Side-chain changes in a minibinder against a barstar family protein

The target was a barstar family protein from Betaproteobacteria, possibly a single domain of it.

Target sequence: MSAMSQKLQKLLAEPRFAGIYHLPHSDRKALKQATQALRYGWLQADLEGLREIAPALAKLGGDLRLPDWYGANYDALADCLTDLAWNDAPGYVLLVAGADALHAHDETAFATLNEVFAQVVDHWREAGVPFWVFYDLRADGLATLPTLAAG

Starting minibinder, 78 residues: SELYTLFNPDILEDLLRFLAADDDDDTFTLRIFMRKSEAEQALAAVEAVGDSVELLEYRVDEDSDRAEITVEIKPAGQ

The site included a helical stretch carrying hydrophobic M4, L11 and F17 and positively charged K7 and K10, a strand from I20 to P24, and a tail carrying L145 and L148. The binder began with its first strand against that strand and its helix over target F17.

Each trial altered the best design so far, called the parent sequence. All structures and shifts in binding were computed, and none was measured.

The first trial combined Y4E and F18D. Binder Y4 had shared a backbone hydrogen bond with target H22 and touched L137 and L145, while binder F18 had nestled among target K10, L11, E14 and F17. With these changes, predicted binding weakened greatly. No reliable pose emerged, probably because carboxylates were poor replacements for rings lying on largely nonpolar surfaces.

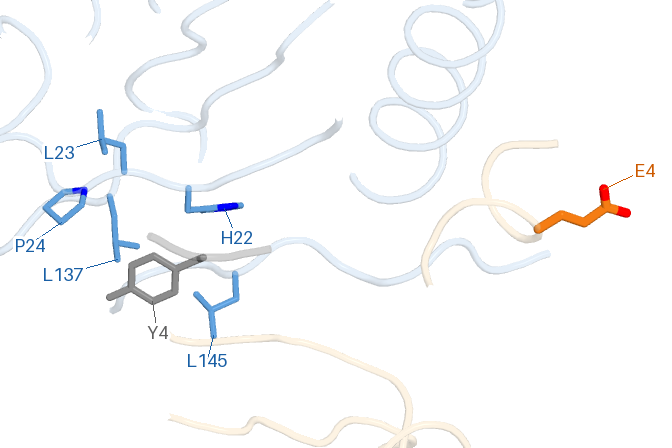
Y4E laid onto the parent's pose near target H22, L137 and L145, with the old side chain gray, the new one orange and target residues blue. Here and below, any dashes link polar atoms that lie close in one sampled model; some don't hold up in repeat predictions, and the text doesn't count them.

The second trial paired Y4W with L6E, replacing the same tyrosine and a first-strand leucine that had rested on target L148. The pair was expected to strengthen the complex, and the variant became the parent sequence. W4 kept the backbone bond and packing with target H22, while E6 only grazed the tail. The larger ring may have suited the strand pairing, but neither change was tested alone.

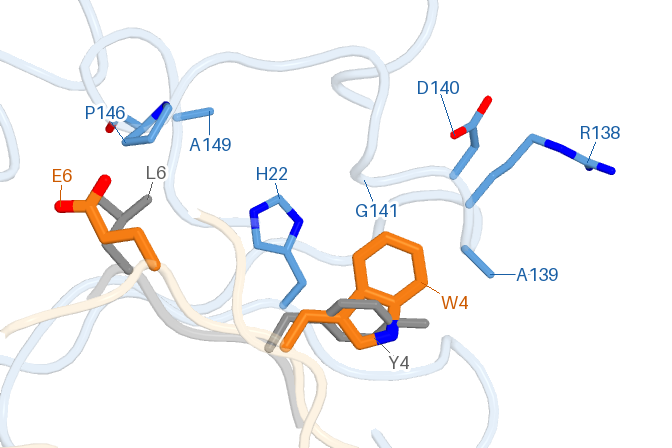
Y4W and L6E, with target H22, P146 and A149.

Next came S1M and M34Y. Binder S1, at the chain's start, had touched target M4, while M34, in the binder's second strand, had no lasting contact. Once both were introduced, the modelled interaction weakened. M1 reached target M4 and L8, Y34 stayed unengaged, and the binder shifted, which perhaps cost more than the added packing supplied.

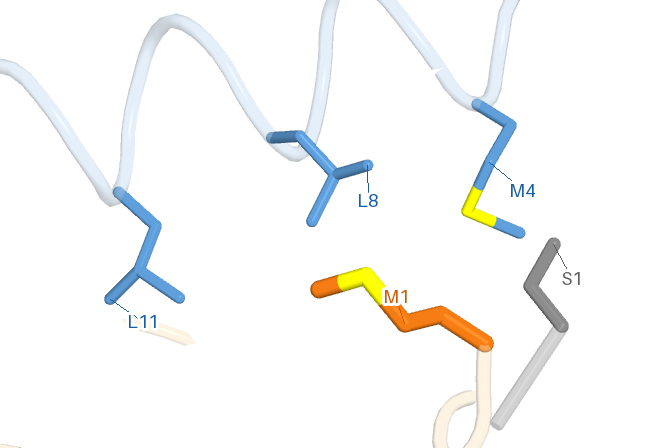
S1M, with target M4, L8 and L11.

E6F replaced the glutamate that had brushed target P146, T147 and A149. The prediction came out worse. The ring did settle against target P146 and L148, suggesting that hydrophobic contact with this part of the tail was not enough to improve a design.

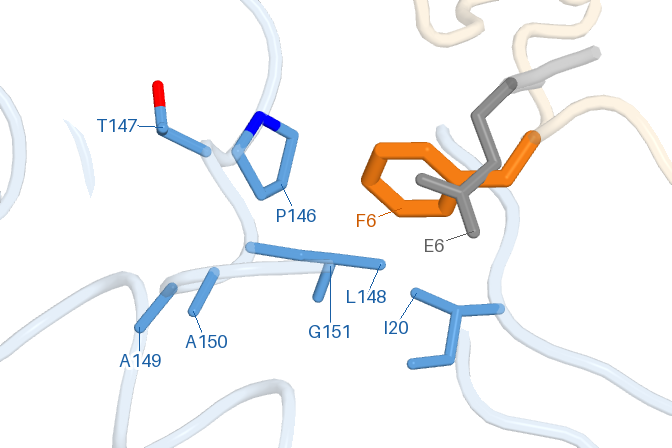
E6F, with target P146, T147 and L148.

D61L altered a binder loop residue with no regular partner on the target. In this mutant, predicted binding was roughly preserved, and the parent sequence stayed. L61 skimmed target L145, which binder F33 also touched, but these gains were apparently too peripheral to matter.

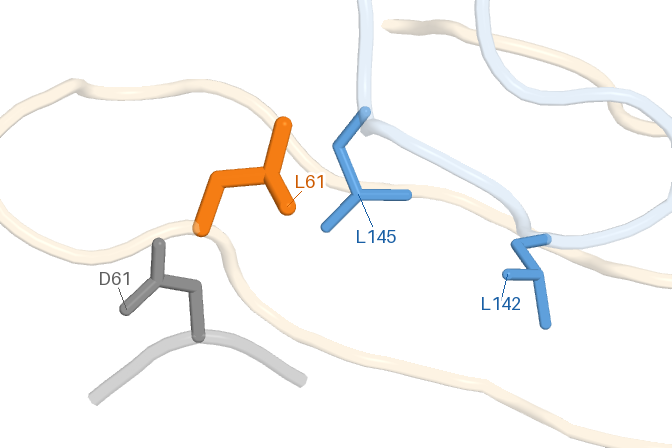
D61L, with target L142 and L145.

The sixth trial made L15I in the binder's helix and F28L in its second strand, where the old residues had lain against target F17 and K7, respectively. The pair was notable for impairing predicted binding despite conserving hydrophobicity. Both contacts survived and I15 added target L11, but the pose moved, so side-chain shape may have mattered.

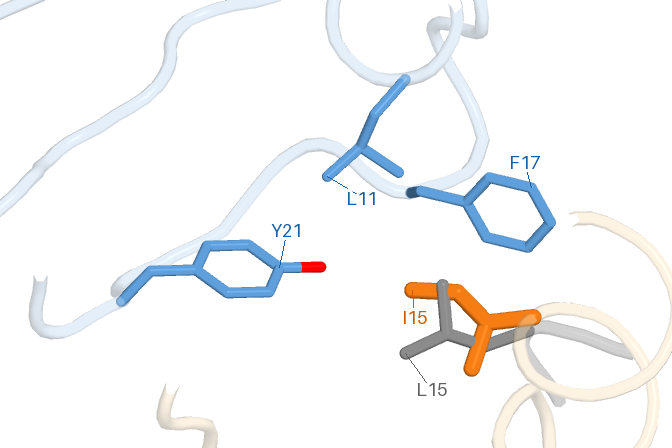
L15I, with target L11, F17 and Y21.

R66K changed a fourth-strand arginine that, in the parent sequence, had leaned on target L142 and L145. With R66K, predicted binding improved, and the change was carried forward. The lysine formed a salt bridge with target E107 and touched L148, while binder E6 gained a hydrogen bond to target T147. The shorter side chain may have placed its charge better, although arginine had also reached E107 in the starting design.

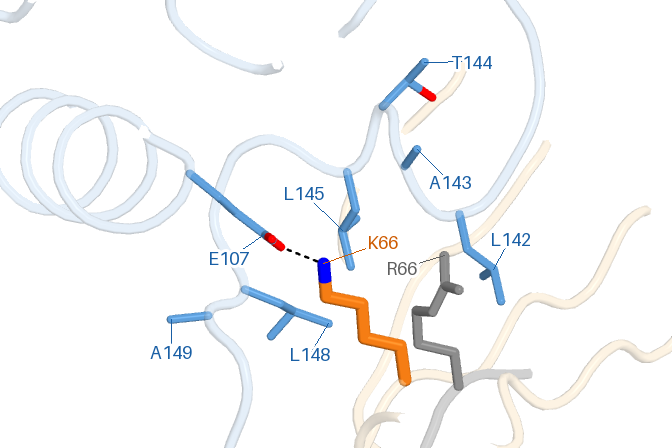
R66K, with target E107, L142, L145 and L148.

F28I removed a ring that had spanned target M4 and K7. This change was expected to weaken the complex. Isoleucine retained only K7, and binder E2, L3 and T5 lost contacts along the target strand. The broad ring probably helped seat the whole binder.

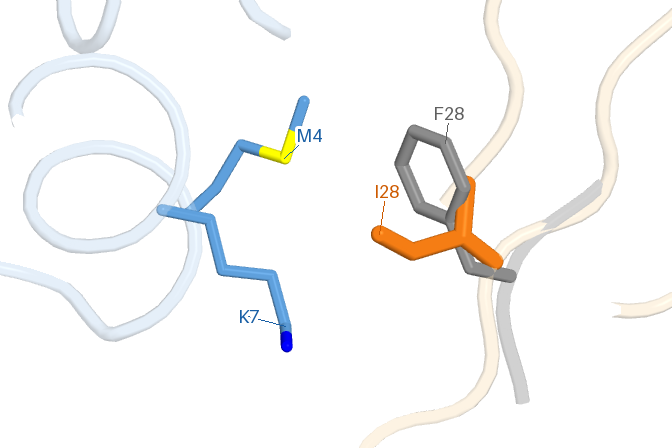
F28I, with target M4 and K7.

The ninth trial joined W4N and R31Y. Binder W4 had bonded to the backbone of target H22 and pressed against H22 and L137, whereas R31, in the binder's second strand, had no consistent contact. Once these changes were made, the computed interaction weakened sharply. N4 barely reached target I20, Y31 found no partner, and the binder moved, losing hydrogen bonds to target H22, I20 and T147. Backbone pairing here seemed to need a large side chain's support, though R31Y may have contributed.

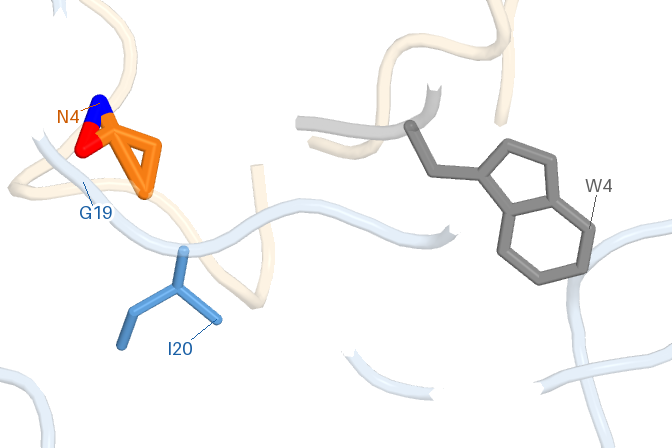
W4N, with the old binder laid onto the new pose near target G19 and I20.

L55R changed a third-strand leucine that had not engaged the target. The prediction showed little difference, and the change was not kept. Arginine also stayed clear of the interface, which likely explained the tolerance.

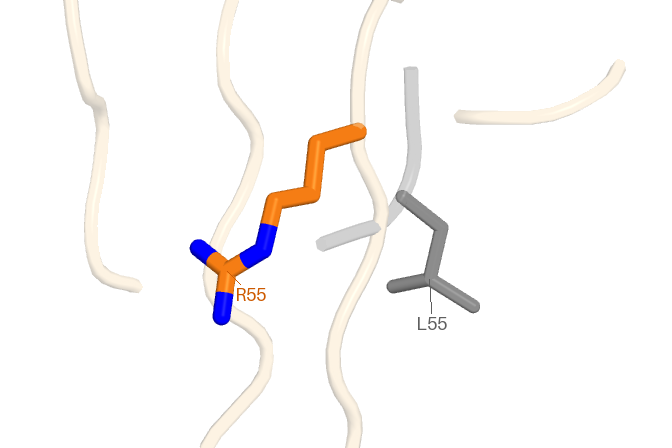
L55R, with no target residue near enough to draw.

L3F was then tried with R31L. Binder L3, in the first strand, had sat against target L23, and R31 had lacked a partner. The mutant's predicted binding was greatly diminished. L31 remained unengaged and F3 reached target L8, L11 and L23, but binder E2 lost target P24, and binder T5 and E6 lost their hydrogen bonds. The bulkier ring may have pried neighboring residues away.

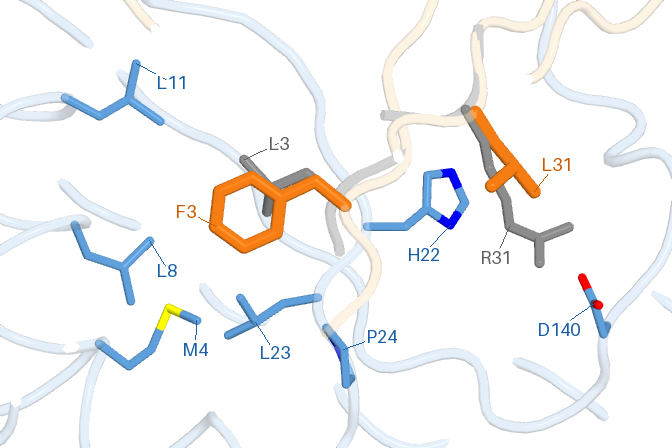
L3F and R31L, with target L8, L11, L23 and D140.

The twelfth trial combined T5A and D24G. Binder T5 had hydrogen-bonded to the backbone of target I20 and touched Y21, while D24, in a binder loop, had formed a salt bridge with target K7. This trimming of two side chains impaired predicted binding. A5 still touched Y21, but both polar links vanished and the pose changed. Either link could have helped hold the binder in register.

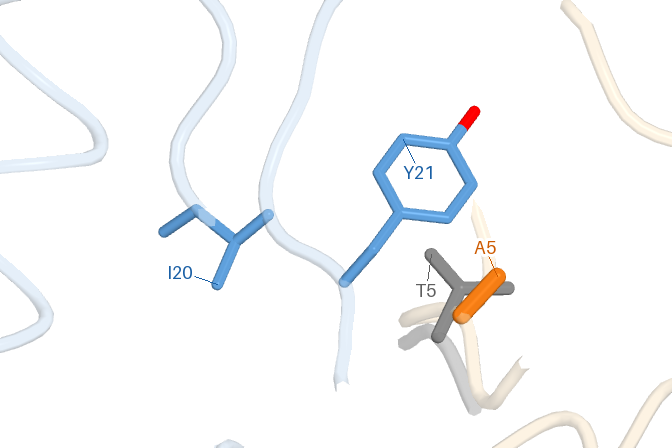
T5A, with target I20 and Y21.

R31H changed only the second-strand arginine, which still had no stable contact. With R31H, predicted binding improved, and this variant became the parent sequence. Histidine made no lasting contact either, but binder W4 gained packing with target L23 and P24, and binder D24 with target K7, while E6 lost its bond to target T147. The effect may have been indirect, and the contacts did not explain how it arose.

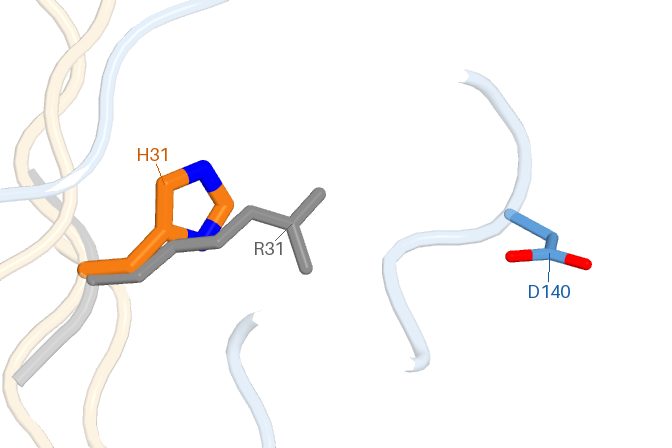
R31H, with target D140.

S1T and L15D followed. Binder S1 had grazed target M4 and K7, and binder L15 had rested on target F17. The pair was expected to weaken the complex severely, and the binder could not be placed with confidence. A charge facing the nonpolar F17 ring was the likelier cause, although the changes were not separated.

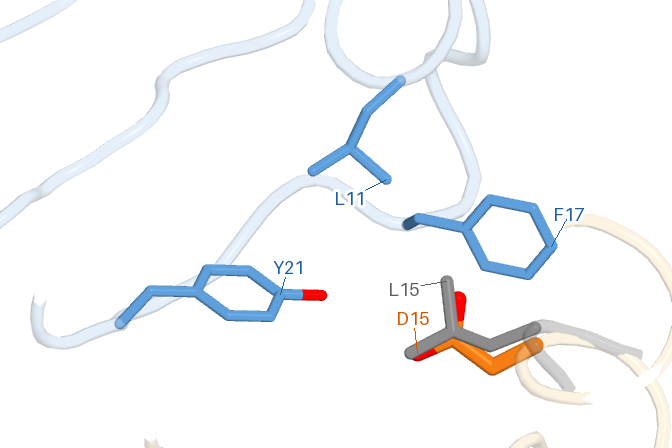
L15D, with target L11, F17 and Y21.

The fifteenth trial paired E6S with D22Q. Binder E6 had lightly touched target I20 and the tail, and loop residue D22 had made salt bridges with target K7 and K10. Once both were introduced, the modelled interaction persisted about as before, and the parent sequence stood. S6 and Q22 only brushed target L148 and K10, respectively, while binder F33 gained target P146. The lost bridges seemed dispensable, unless something else compensated.

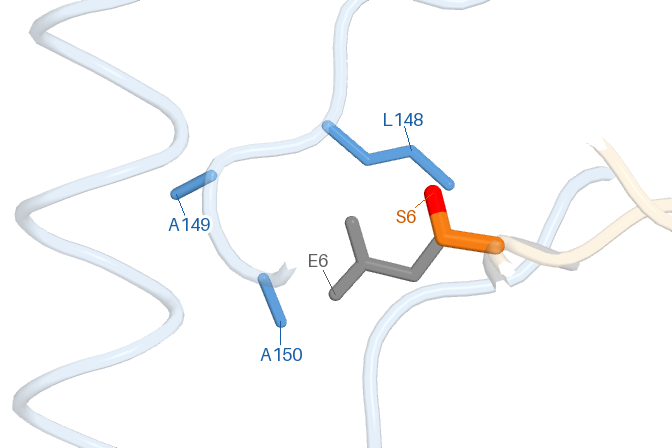
E6S, with target L148, A149 and A150.

S64T altered a binder loop serine with no persistent target contact. The prediction was about the same, and the change was dropped. Threonine also lay off the interface, presumably leaving its added methyl group little to do.

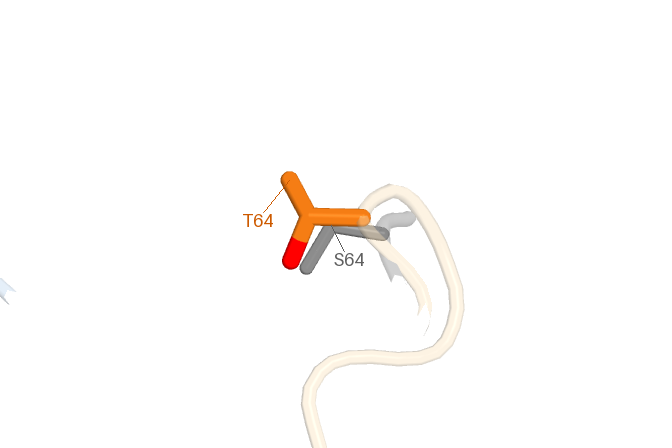
S64T, with no target residue within drawing range.

E2W and F18K came next. Binder E2, in the first strand, had touched target P24, and binder F18 had covered target K10, L11, E14 and F17. This mutant's computed binding was much diminished. W2 added target L23 and K18 formed a salt bridge with target E14, but K18 missed target K10 and L11, and binder W4 and T5 lost some strand contacts. A charge pair probably could not replace the ring's packing, and W2 may also have crowded its neighbors.

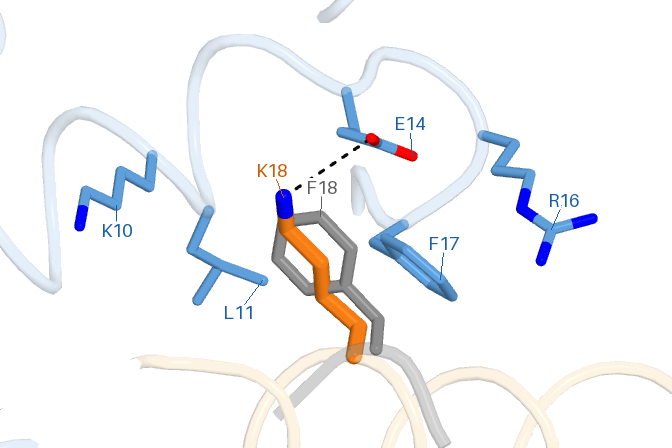
F18K, with target K10, L11, E14 and F17.

The eighteenth trial combined L3F and D22E, replacing the leucine on target L23 and the aspartate bridging target K7 and K10. The pair deserved attention because, like the earlier L3F variant, it badly impaired predicted binding. F3 spread over target M4, L8, L11 and L23, E22 bridged only to target K10, and binder T5 again lost its bond to target I20. The recurrence pointed to excess bulk at position 3, though L3F was never tried alone.

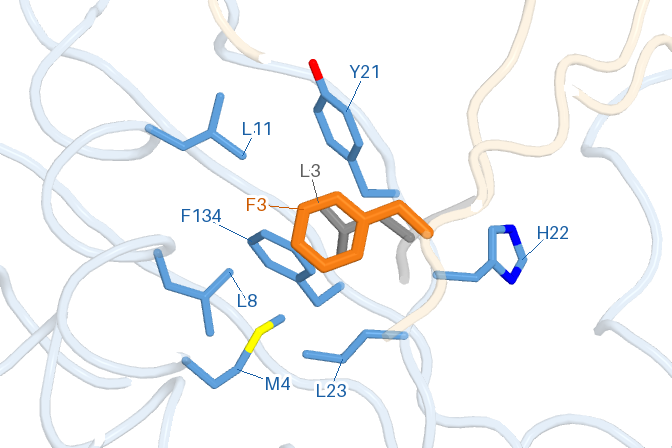
L3F, with target M4, L8, L11 and L23.

The best design overall came from the thirteenth trial and carried Y4W, L6E, R31H and R66K. It was predicted to be far better than the start, with a confidently modelled interface.

Final sequence: SELWTEFNPDILEDLLRFLAADDDDDTFTLHIFMRKSEAEQALAAVEAVGDSVELLEYRVDEDSDKAEITVEIKPAGQ

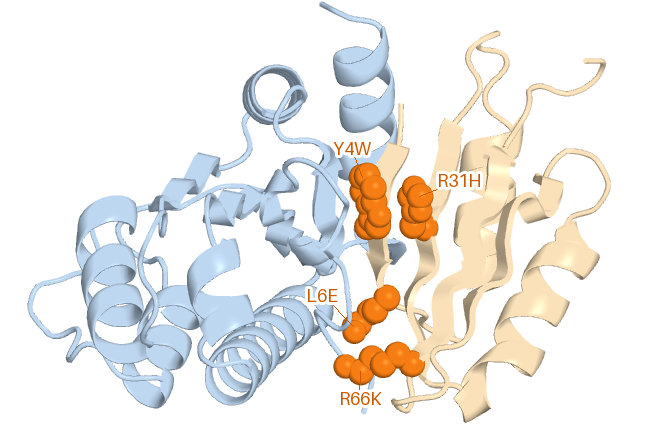
The final complex, with the target pale blue, the binder pale orange and side chains differing from the start as orange spheres.

The predictions favored a binder whose first strand lay closely along target I20 to P24, with leucine at position 3, a large aromatic such as tryptophan at 4, and threonine's hydrogen bond at 5. Against the target's helical stretch, they favored hydrophobic L15 and F18 on target F17, the F28 ring on target M4 and K7, and acidic D24 beside target K7. Most of these preferences were inferred from paired changes. Single changes supported F28, glutamate over phenylalanine at 6, histidine at 31 and lysine at 66, though the last three held no steady contact in the final model.

The predictions argued against charges at binder positions 15 and 18, small polar or acidic residues at 4, extra bulk at 3 and smaller side chains at 28, while changes at 55, 61 and 64 mattered little. Above all, they disfavored local contacts gained at the expense of the hydrogen bonds to the target strand.